A leucine on a loop of the target, an RGS domain-containing protein from Bilateria, lay against the third helix of a 63-residue minibinder. The rest of the site included a phenylalanine on another loop and several charged side chains.

Target sequence: SGRAGADEVLAWGRSFERLVRSPTGRAHFRHFLRGEFSEDNLLFWLACEELRAGTDDTSLPERMRTIYEEYISILSPREVSLDSRAREAINEGMEEPGVGTFDEAQQQIYMLMQRDSYPRFLASEHYRSLLQGAPDKSTAAVSQDSRPVNPRRR

Starting binder: MSRPKKERVERFERLIKVAEKVGDEEVLEAAEIYFEELLATESKRVQHYLIEELRMLIAEAMQ

Predicted complex (target, then binder):
Amino acid sequence: SGRAGADEVLAWGRSFERLVRSPTGRAHFRHFLRGEFSEDNLLFWLACEELRAGTDDTSLPERMRTIYEEYISILSPREVSLDSRAREAINEGMEEPGVGTFDEAQQQIYMLMQRDSYPRFLASEHYRSLLQGAPDKSTAAVSQDSRPVNPRRR
Amino acid sequence: MSRPKKERVERFERLIKVAEKVGDEEVLEAAEIYFEELLATESKRVQHYLIEELRMLIAEAMQ
Repeated sequence: SGRAGADEVLAWGRSFERLVRSPTGRAHFRHFLRGEFSEDNLLFWLACEELRAGTDDTSLPERMRTIYEEYISILSPREVSLDSRAREAINEGMEEPGVGTFDEAQQQIYMLMQRDSYPRFLASEHYRSLLQGAPDKSTAAVSQDSRPVNPRRR
Repeated sequence: MSRPKKERVERFERLIKVAEKVGDEEVLEAAEIYFEELLATESKRVQHYLIEELRMLIAEAMQ
């Protein structure tokens, strides 16, 4: 199946970067953040990562406007908390589009999550259940029978 | 104050500044009432609700 193995779940506990760079890790962390009404921090961080990767056909200015309207605008329901310097830097960068316009804000939000939300995730029932239920990668490879990729099997 | 509540208080304060620029007296009165409730509650759900309510009142007043 596509379930994270025990080694991967343990690695999430030792490195915030490993957690947020794993698609499965992000899904679990996002679920936890939703219960704290802070999911938007992770979504903003991910949107900035996708901007830098440049894999979307949408033009750079349009992609930047989407991020701005959804996460930076004070009236957005998904606004993230940024200090005035980071907000001003974004406003200036909107006049001269560049992939780095959101970098300072992204770093602030990353550090916020790492210092605040992440420790609470590691202490949560959600993460503890993952550790208890995660298959050993070596054992999972031998067992093969469990939960192949088919969505109909849960 | 917890970090998540501190962030919600800060966001509410930014909304109050926008409301002051709009100048709608009913929105400002609601903002004062909601802010007192926000500071008094530890419920994440209620905190989120109060922010959304003020945001919507401001948006309506700007139309």

All structures and changes in binding came from computational prediction, with nothing measured at the bench. In the starting model, binder R55, I58 and M62 of helix 3 surrounded that leucine, target L75, while K44, R45 and H48 rested on target F37. From binder helix 1, R11 and R14 formed salt bridges with target E79, and R3 and E7 reached target L112. Each mutant was made from, and compared with, the current lead, which was initially the starting binder.

In terms of binding the target, R45→D presumably made the binder superior to the starting design. Aspartate packed on target F37 as arginine had, and neighbouring binder K44 gained a hydrogen bond to the backbone of target G35. A short acidic side chain may have helped position that lysine. This mutant became the current lead.

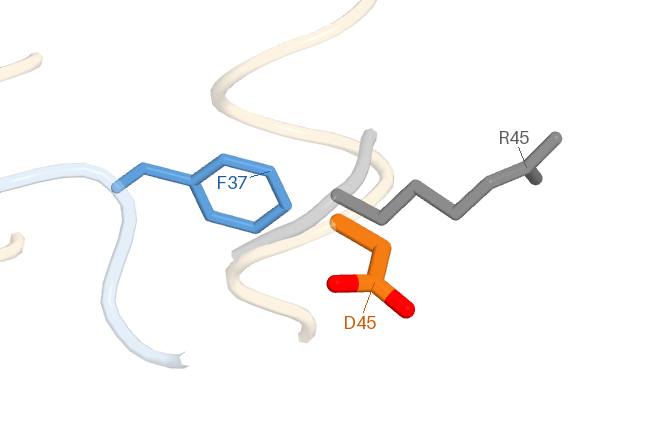
R45→D beside target F37, with the old side chain in gray, the new one in orange and the target in blue. Here and below, any dashes link polar atoms that lie close in one sampled model; a bond that most other predictions lack is treated as absent in the text.

Introducing E52→F gave a steep decline in predicted binding. The glutamate, in helix 3, had only grazed target P77, and with phenylalanine the binder could not be placed reliably. So slight a contact did not explain the loss, although a bulky ring may have crowded the target loop.

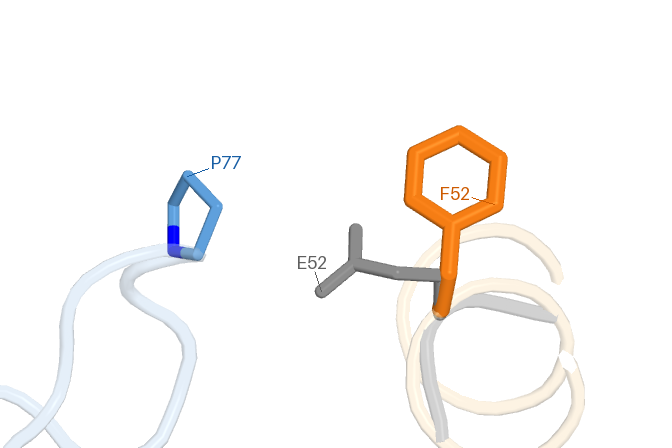
E52→F near target P77, overlaid on the lead's pose.

When R14→I was introduced, the modelled binding was much looser. The helix 1 arginine had formed a salt bridge with target E79, despite lying near the positive charge of target R87. Isoleucine could not pair with a carboxylate, and the complex became uncertain, suggesting that the attraction had outweighed the repulsion.

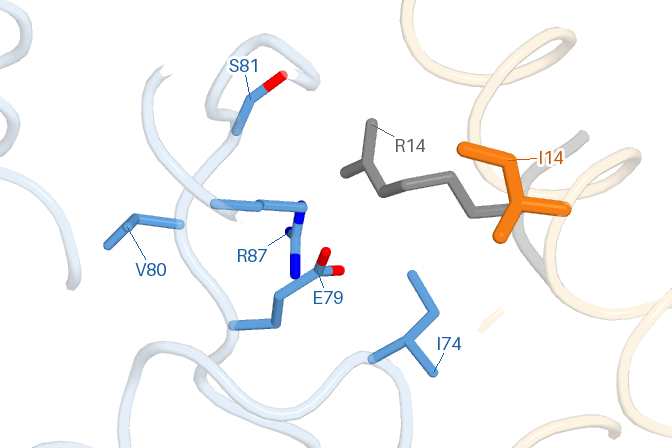
R14→I with target I74, E79, V80, S81 and R87.

K44→I, early in helix 3, was predicted to disfavor binding. Isoleucine kept the packing on target F37 but lost the hydrogen bond to the backbone of target G35. Lysine offers both a hydrocarbon stem and a hydrogen-bonding tip, and the site apparently used both.

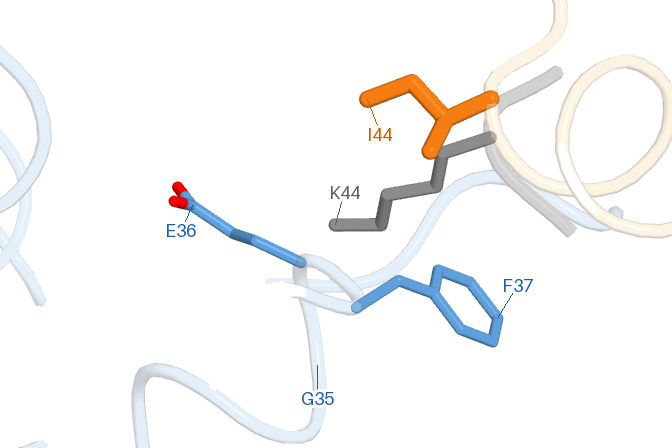
K44→I with target G35, E36 and F37.

K44→I + H48→E + I58→Q presumably left the binder far inferior to the current lead, and no dependable arrangement emerged. The swaps altered both ends of helix 3, where K44 and H48 had met target F37 and I58 had met target L75. Since K44→I alone cost less, the polar replacements against these hydrophobic residues probably added to the loss, though their shares could not be separated.

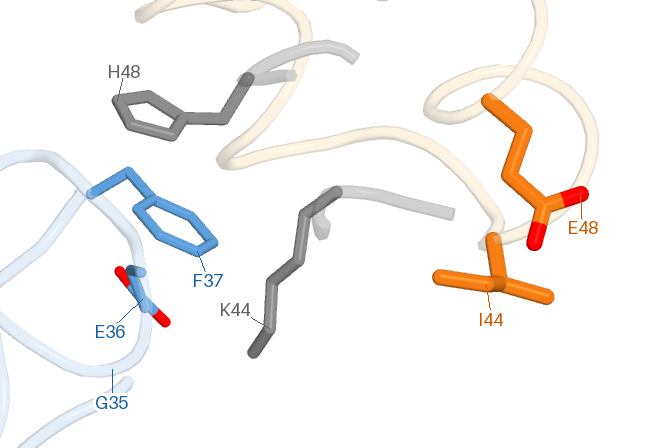
K44→I and H48→E with target G35, E36 and F37, overlaid on the lead's pose.

A59→L brought an improvement in computed binding. Alanine, late in helix 3, had made no lasting contact with the target, whereas leucine reached target L75. The longer side chain probably extended the hydrophobic cover provided by binder I58 and M62. The swap was carried forward.

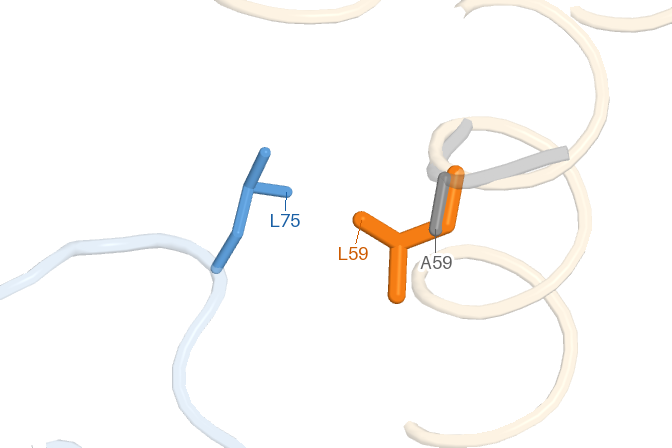
A59→L beside target L75.

With E7→D + L15→M + E52→N, predicted binding was far looser. All had been marginal contacts: binder E7 with target S81 and L112, L15 with target I74 and L75, and E52 with target P77. The mutant had no well-defined position on the target. The old contacts did not account for this, and no single swap could be blamed.

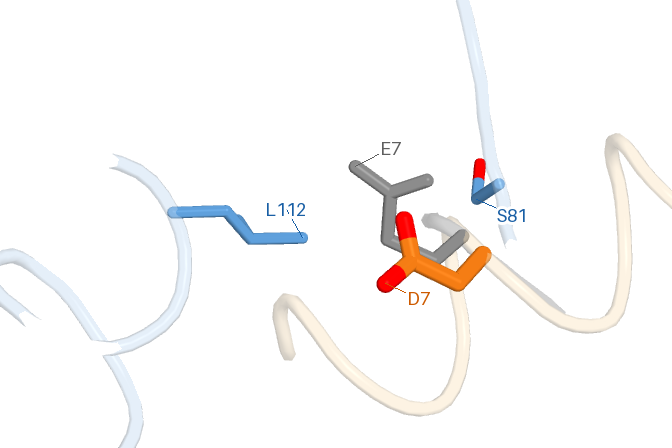
E7→D with target S81 and L112.

D45→I was computed to disfavor binding. Isoleucine packed on target F37, as both aspartate and arginine had, so that contact did not explain the ranking. Aspartate's advantage may have come from its charge or its fit near the start of helix 3. An aromatic neighbour did not guarantee that a hydrophobic residue would do better.

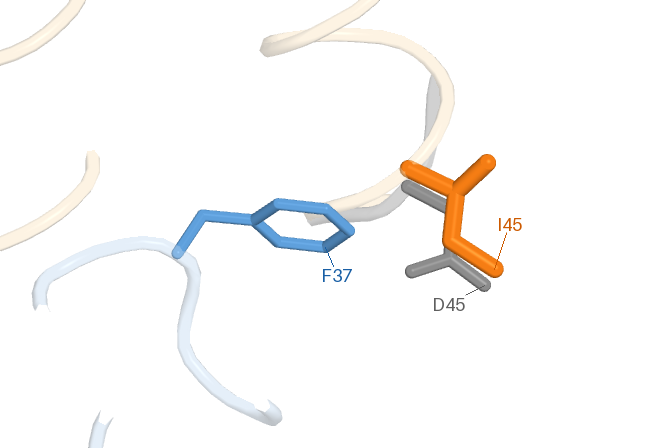
D45→I beside target F37.

R3→H + R11→E + R14→S presumably made the binder much inferior to the current lead, and its placement became unreliable. In helix 1, R3 had packed on target D116, R11 had hydrogen-bonded to the backbone of target S76, and both R11 and R14 had paired with target E79. Removing those positive charges and putting a glutamate near E79 plausibly turned attraction into repulsion, although the swaps acted together.

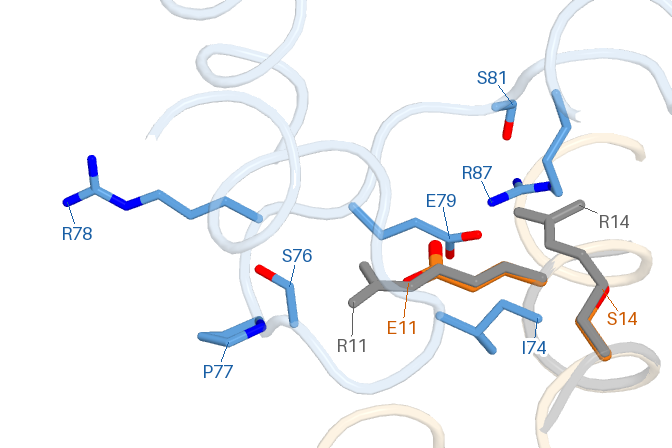
R11→E and R14→S with target S76, P77, E79 and R87, overlaid on the lead's pose.

Introducing R55→V produced a large decline in predicted binding, with no convincing model of the complex. This helix 3 arginine had packed on target L75 and P77 and hydrogen-bonded to the L75 backbone. Valine has neither the reach nor a side-chain donor, which probably explained the loss.

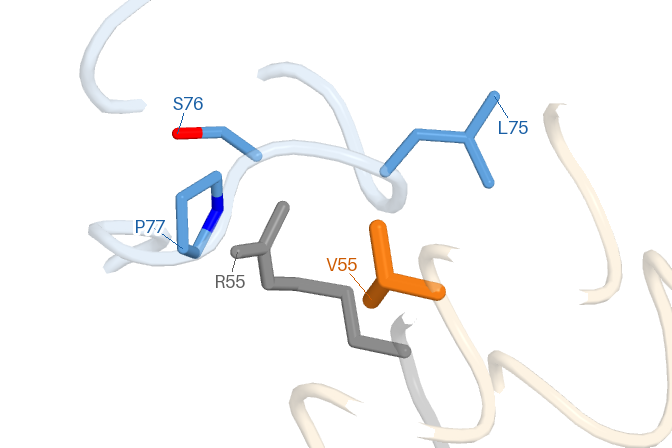
R55→V with target L75, S76 and P77.

When I58→A was introduced, modelled binding loosened sharply. Isoleucine had packed on target L75, while alanine only brushed it. Both residues are nonpolar, so the position appeared to need enough bulk to fill the space beside the leucine.

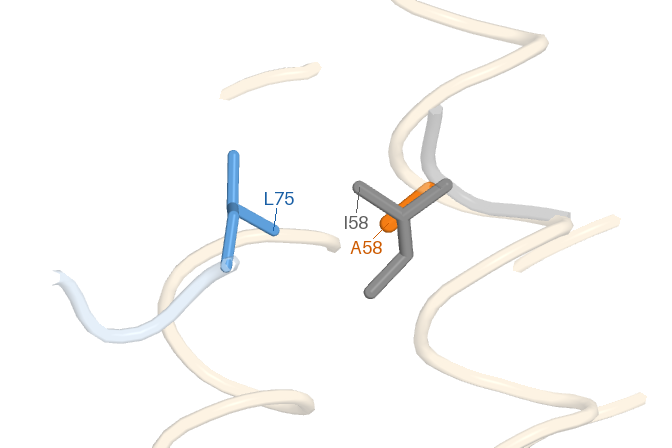
I58→A beside target L75.

E7→I, in helix 1, was predicted to favor binding strongly. Glutamate had made only glancing contact with target S81 and L112. Isoleucine packed on L112, and binder R3, a turn away, gained a salt bridge with target D116. The swap gave the leucine a nonpolar partner and may also have freed R3 from a competing negative charge. This mutant became the current lead.

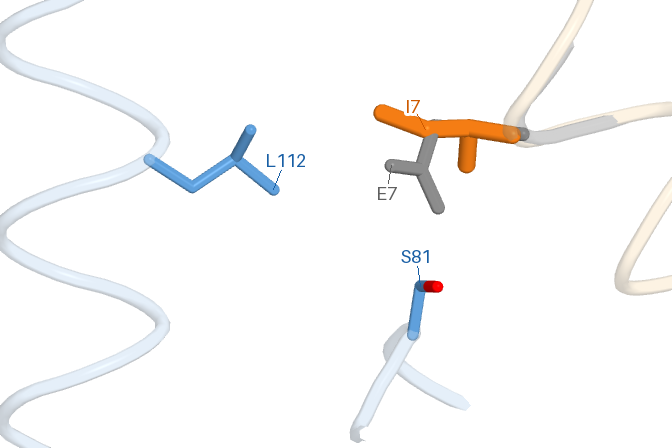
E7→I with target S81 and L112.

R3→M + R8→L + R11→S presumably rendered the binder far inferior to the current lead. R3 and R11 had formed salt bridges with target D116 and E79. R8 had hydrogen-bonded to the backbone of target E36, and R11 to that of target S76 and P77. Without these helix 1 arginines the binder found no secure position, consistent with a collective role that could not be divided among them.

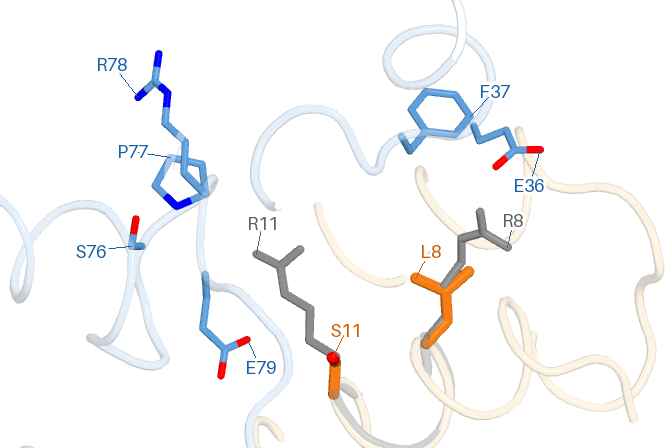
R11→S and R8→L with target E36, S76, P77 and E79, overlaid on the lead's pose.

E37→Q + E42→D + L57→A gave an improvement in predicted binding. These binder positions, in helix 2, the following loop and helix 3 respectively, had no persistent target contact before or after. Elsewhere, binder P4 lost its packing on target R120. The contacts did not explain the gain, which may have arisen within the binder itself. All three swaps were carried forward together.

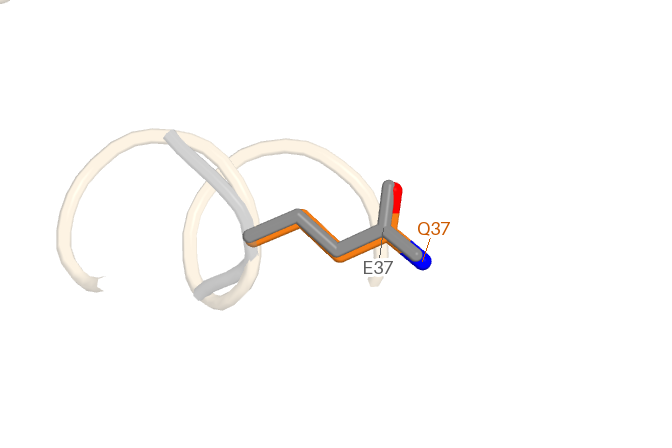
E37→Q in the binder, with no target residue close enough to be drawn.

With R55→A, computed binding was much looser and the docking was uncertain. Alanine could not reproduce the arginine's hydrogen bond to the backbone of target L75, and had little with which to cover L75 and P77. The result matched that for valine, suggesting a need for length, a hydrogen-bond donor or both.

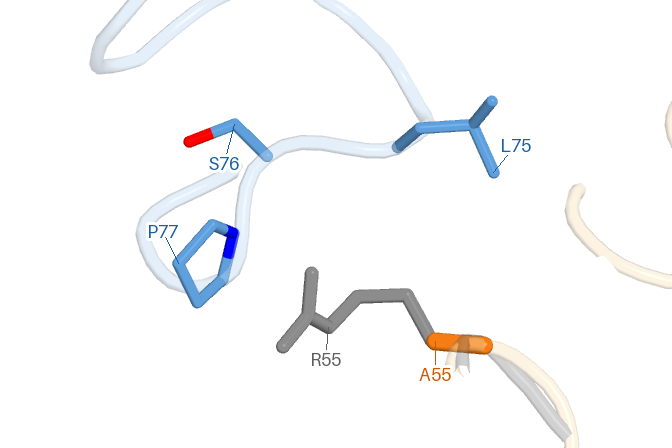
R55→A with target L75, S76 and P77, overlaid on the lead's pose.

The reversion I7→E was predicted to disfavor binding. Glutamate still packed on target L112 in this model, so contact alone was not enough. A carboxylate beside a leucine is probably a poorer match than a branched hydrocarbon, in agreement with the earlier swap in the opposite direction.

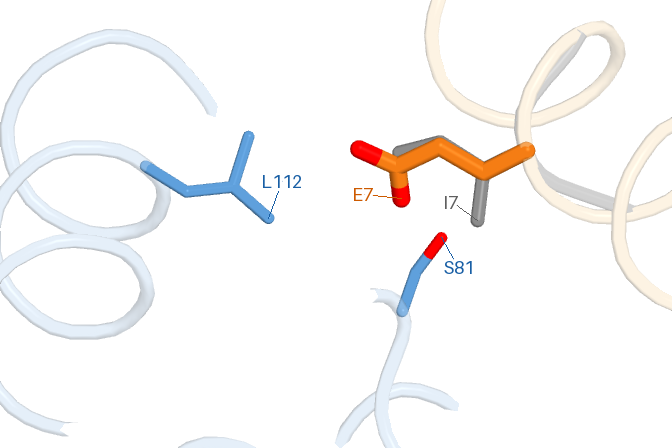
I7→E with target S81 and L112, the lead overlaid on the mutant's pose.

I58→K presumably made the binder far inferior to the current lead, and no trustworthy complex was obtained. Lysine placed a flexible, charged side chain where isoleucine had packed on target L75. Taken with the alanine mutant, this suggested that position 58 needed both size and hydrophobic character.

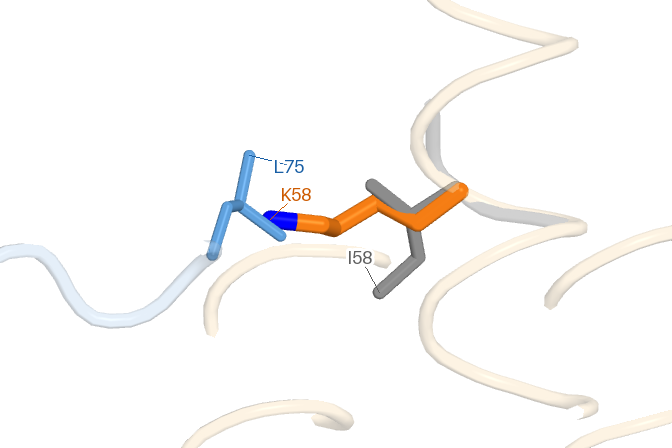
I58→K beside target L75, overlaid on the lead's pose.

Introducing P4→L led to a decline in modelled binding. The helix 1 proline had lightly touched target D116 and R120, whereas leucine packed on target E36. Binder R3 gained packing on target L112, and R8 a hydrogen bond to the backbone of target F37. Binder K44 now rested on target E36 but lost its hydrogen bond to target G35. The binder appeared to have shifted, and the new contacts did not compensate.

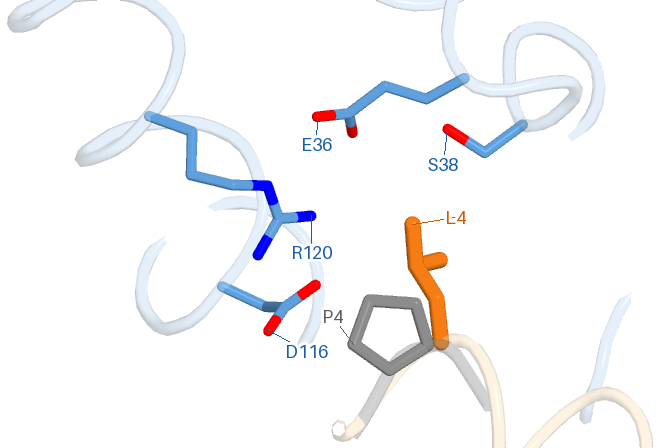
P4→L with target E36, S38, D116 and R120, the lead overlaid on the mutant's pose.

When R14→Y was introduced, predicted binding was far looser, and the binder's position was unresolved. Tyrosine is large and can donate a hydrogen bond, but it cannot replace the salt bridge to target E79. As with isoleucine, the missing positive charge was the likeliest cause.

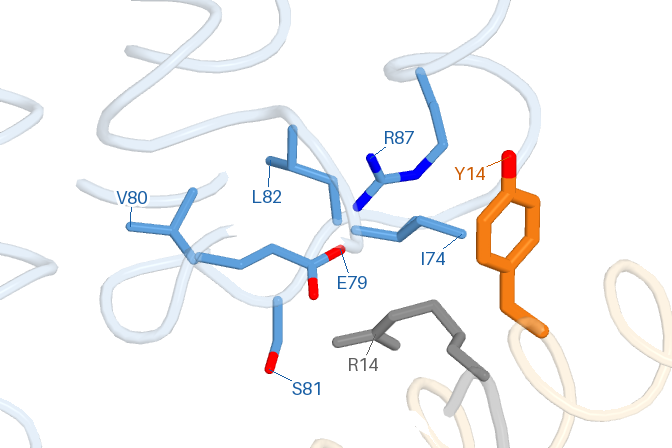
R14→Y with target I74, E79, S81 and R87.

The best design overall carried E7→I + E37→Q + E42→D + R45→D + L57→A + A59→L. Its interface was modelled with confidence, and its predicted binding was far better than that of the starting binder.

Final binder: MSRPKKIRVERFERLIKVAEKVGDEEVLEAAEIYFEQLLATDSKDVQHYLIEELRMAILEAMQ

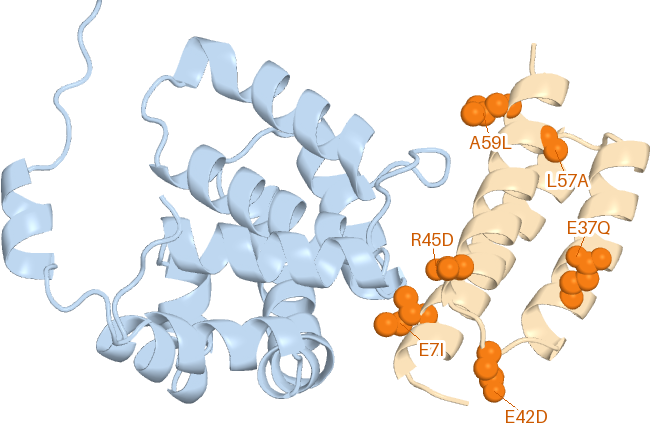
The final complex, with the target in pale blue, the binder in pale orange and side chains that differ from the start as orange spheres.

The predictions favored a hydrophobic enclosure for target L75, built from binder I58 and L59 and completed by V18 and M62, which were not varied. Binder R55 added packing and a backbone hydrogen bond to the same loop. Target L112 was better served by isoleucine than by glutamate at position 7. Around target F37, the models preferred lysine at 44, able to reach the G35 backbone, and aspartate at 45, with H48 packing alongside.

They also favored positive charge along helix 1. R14 and R11 paired with target E79, R3 paired with target D116, and R8 bonded to the backbone of target E36, although only R14 was tested alone. The changes to avoid, according to the predictions, were uncharged residues at 14, short side chains at 55, small or charged ones at 58, isoleucine at 44 or 45, phenylalanine at 52 and leucine in place of P4.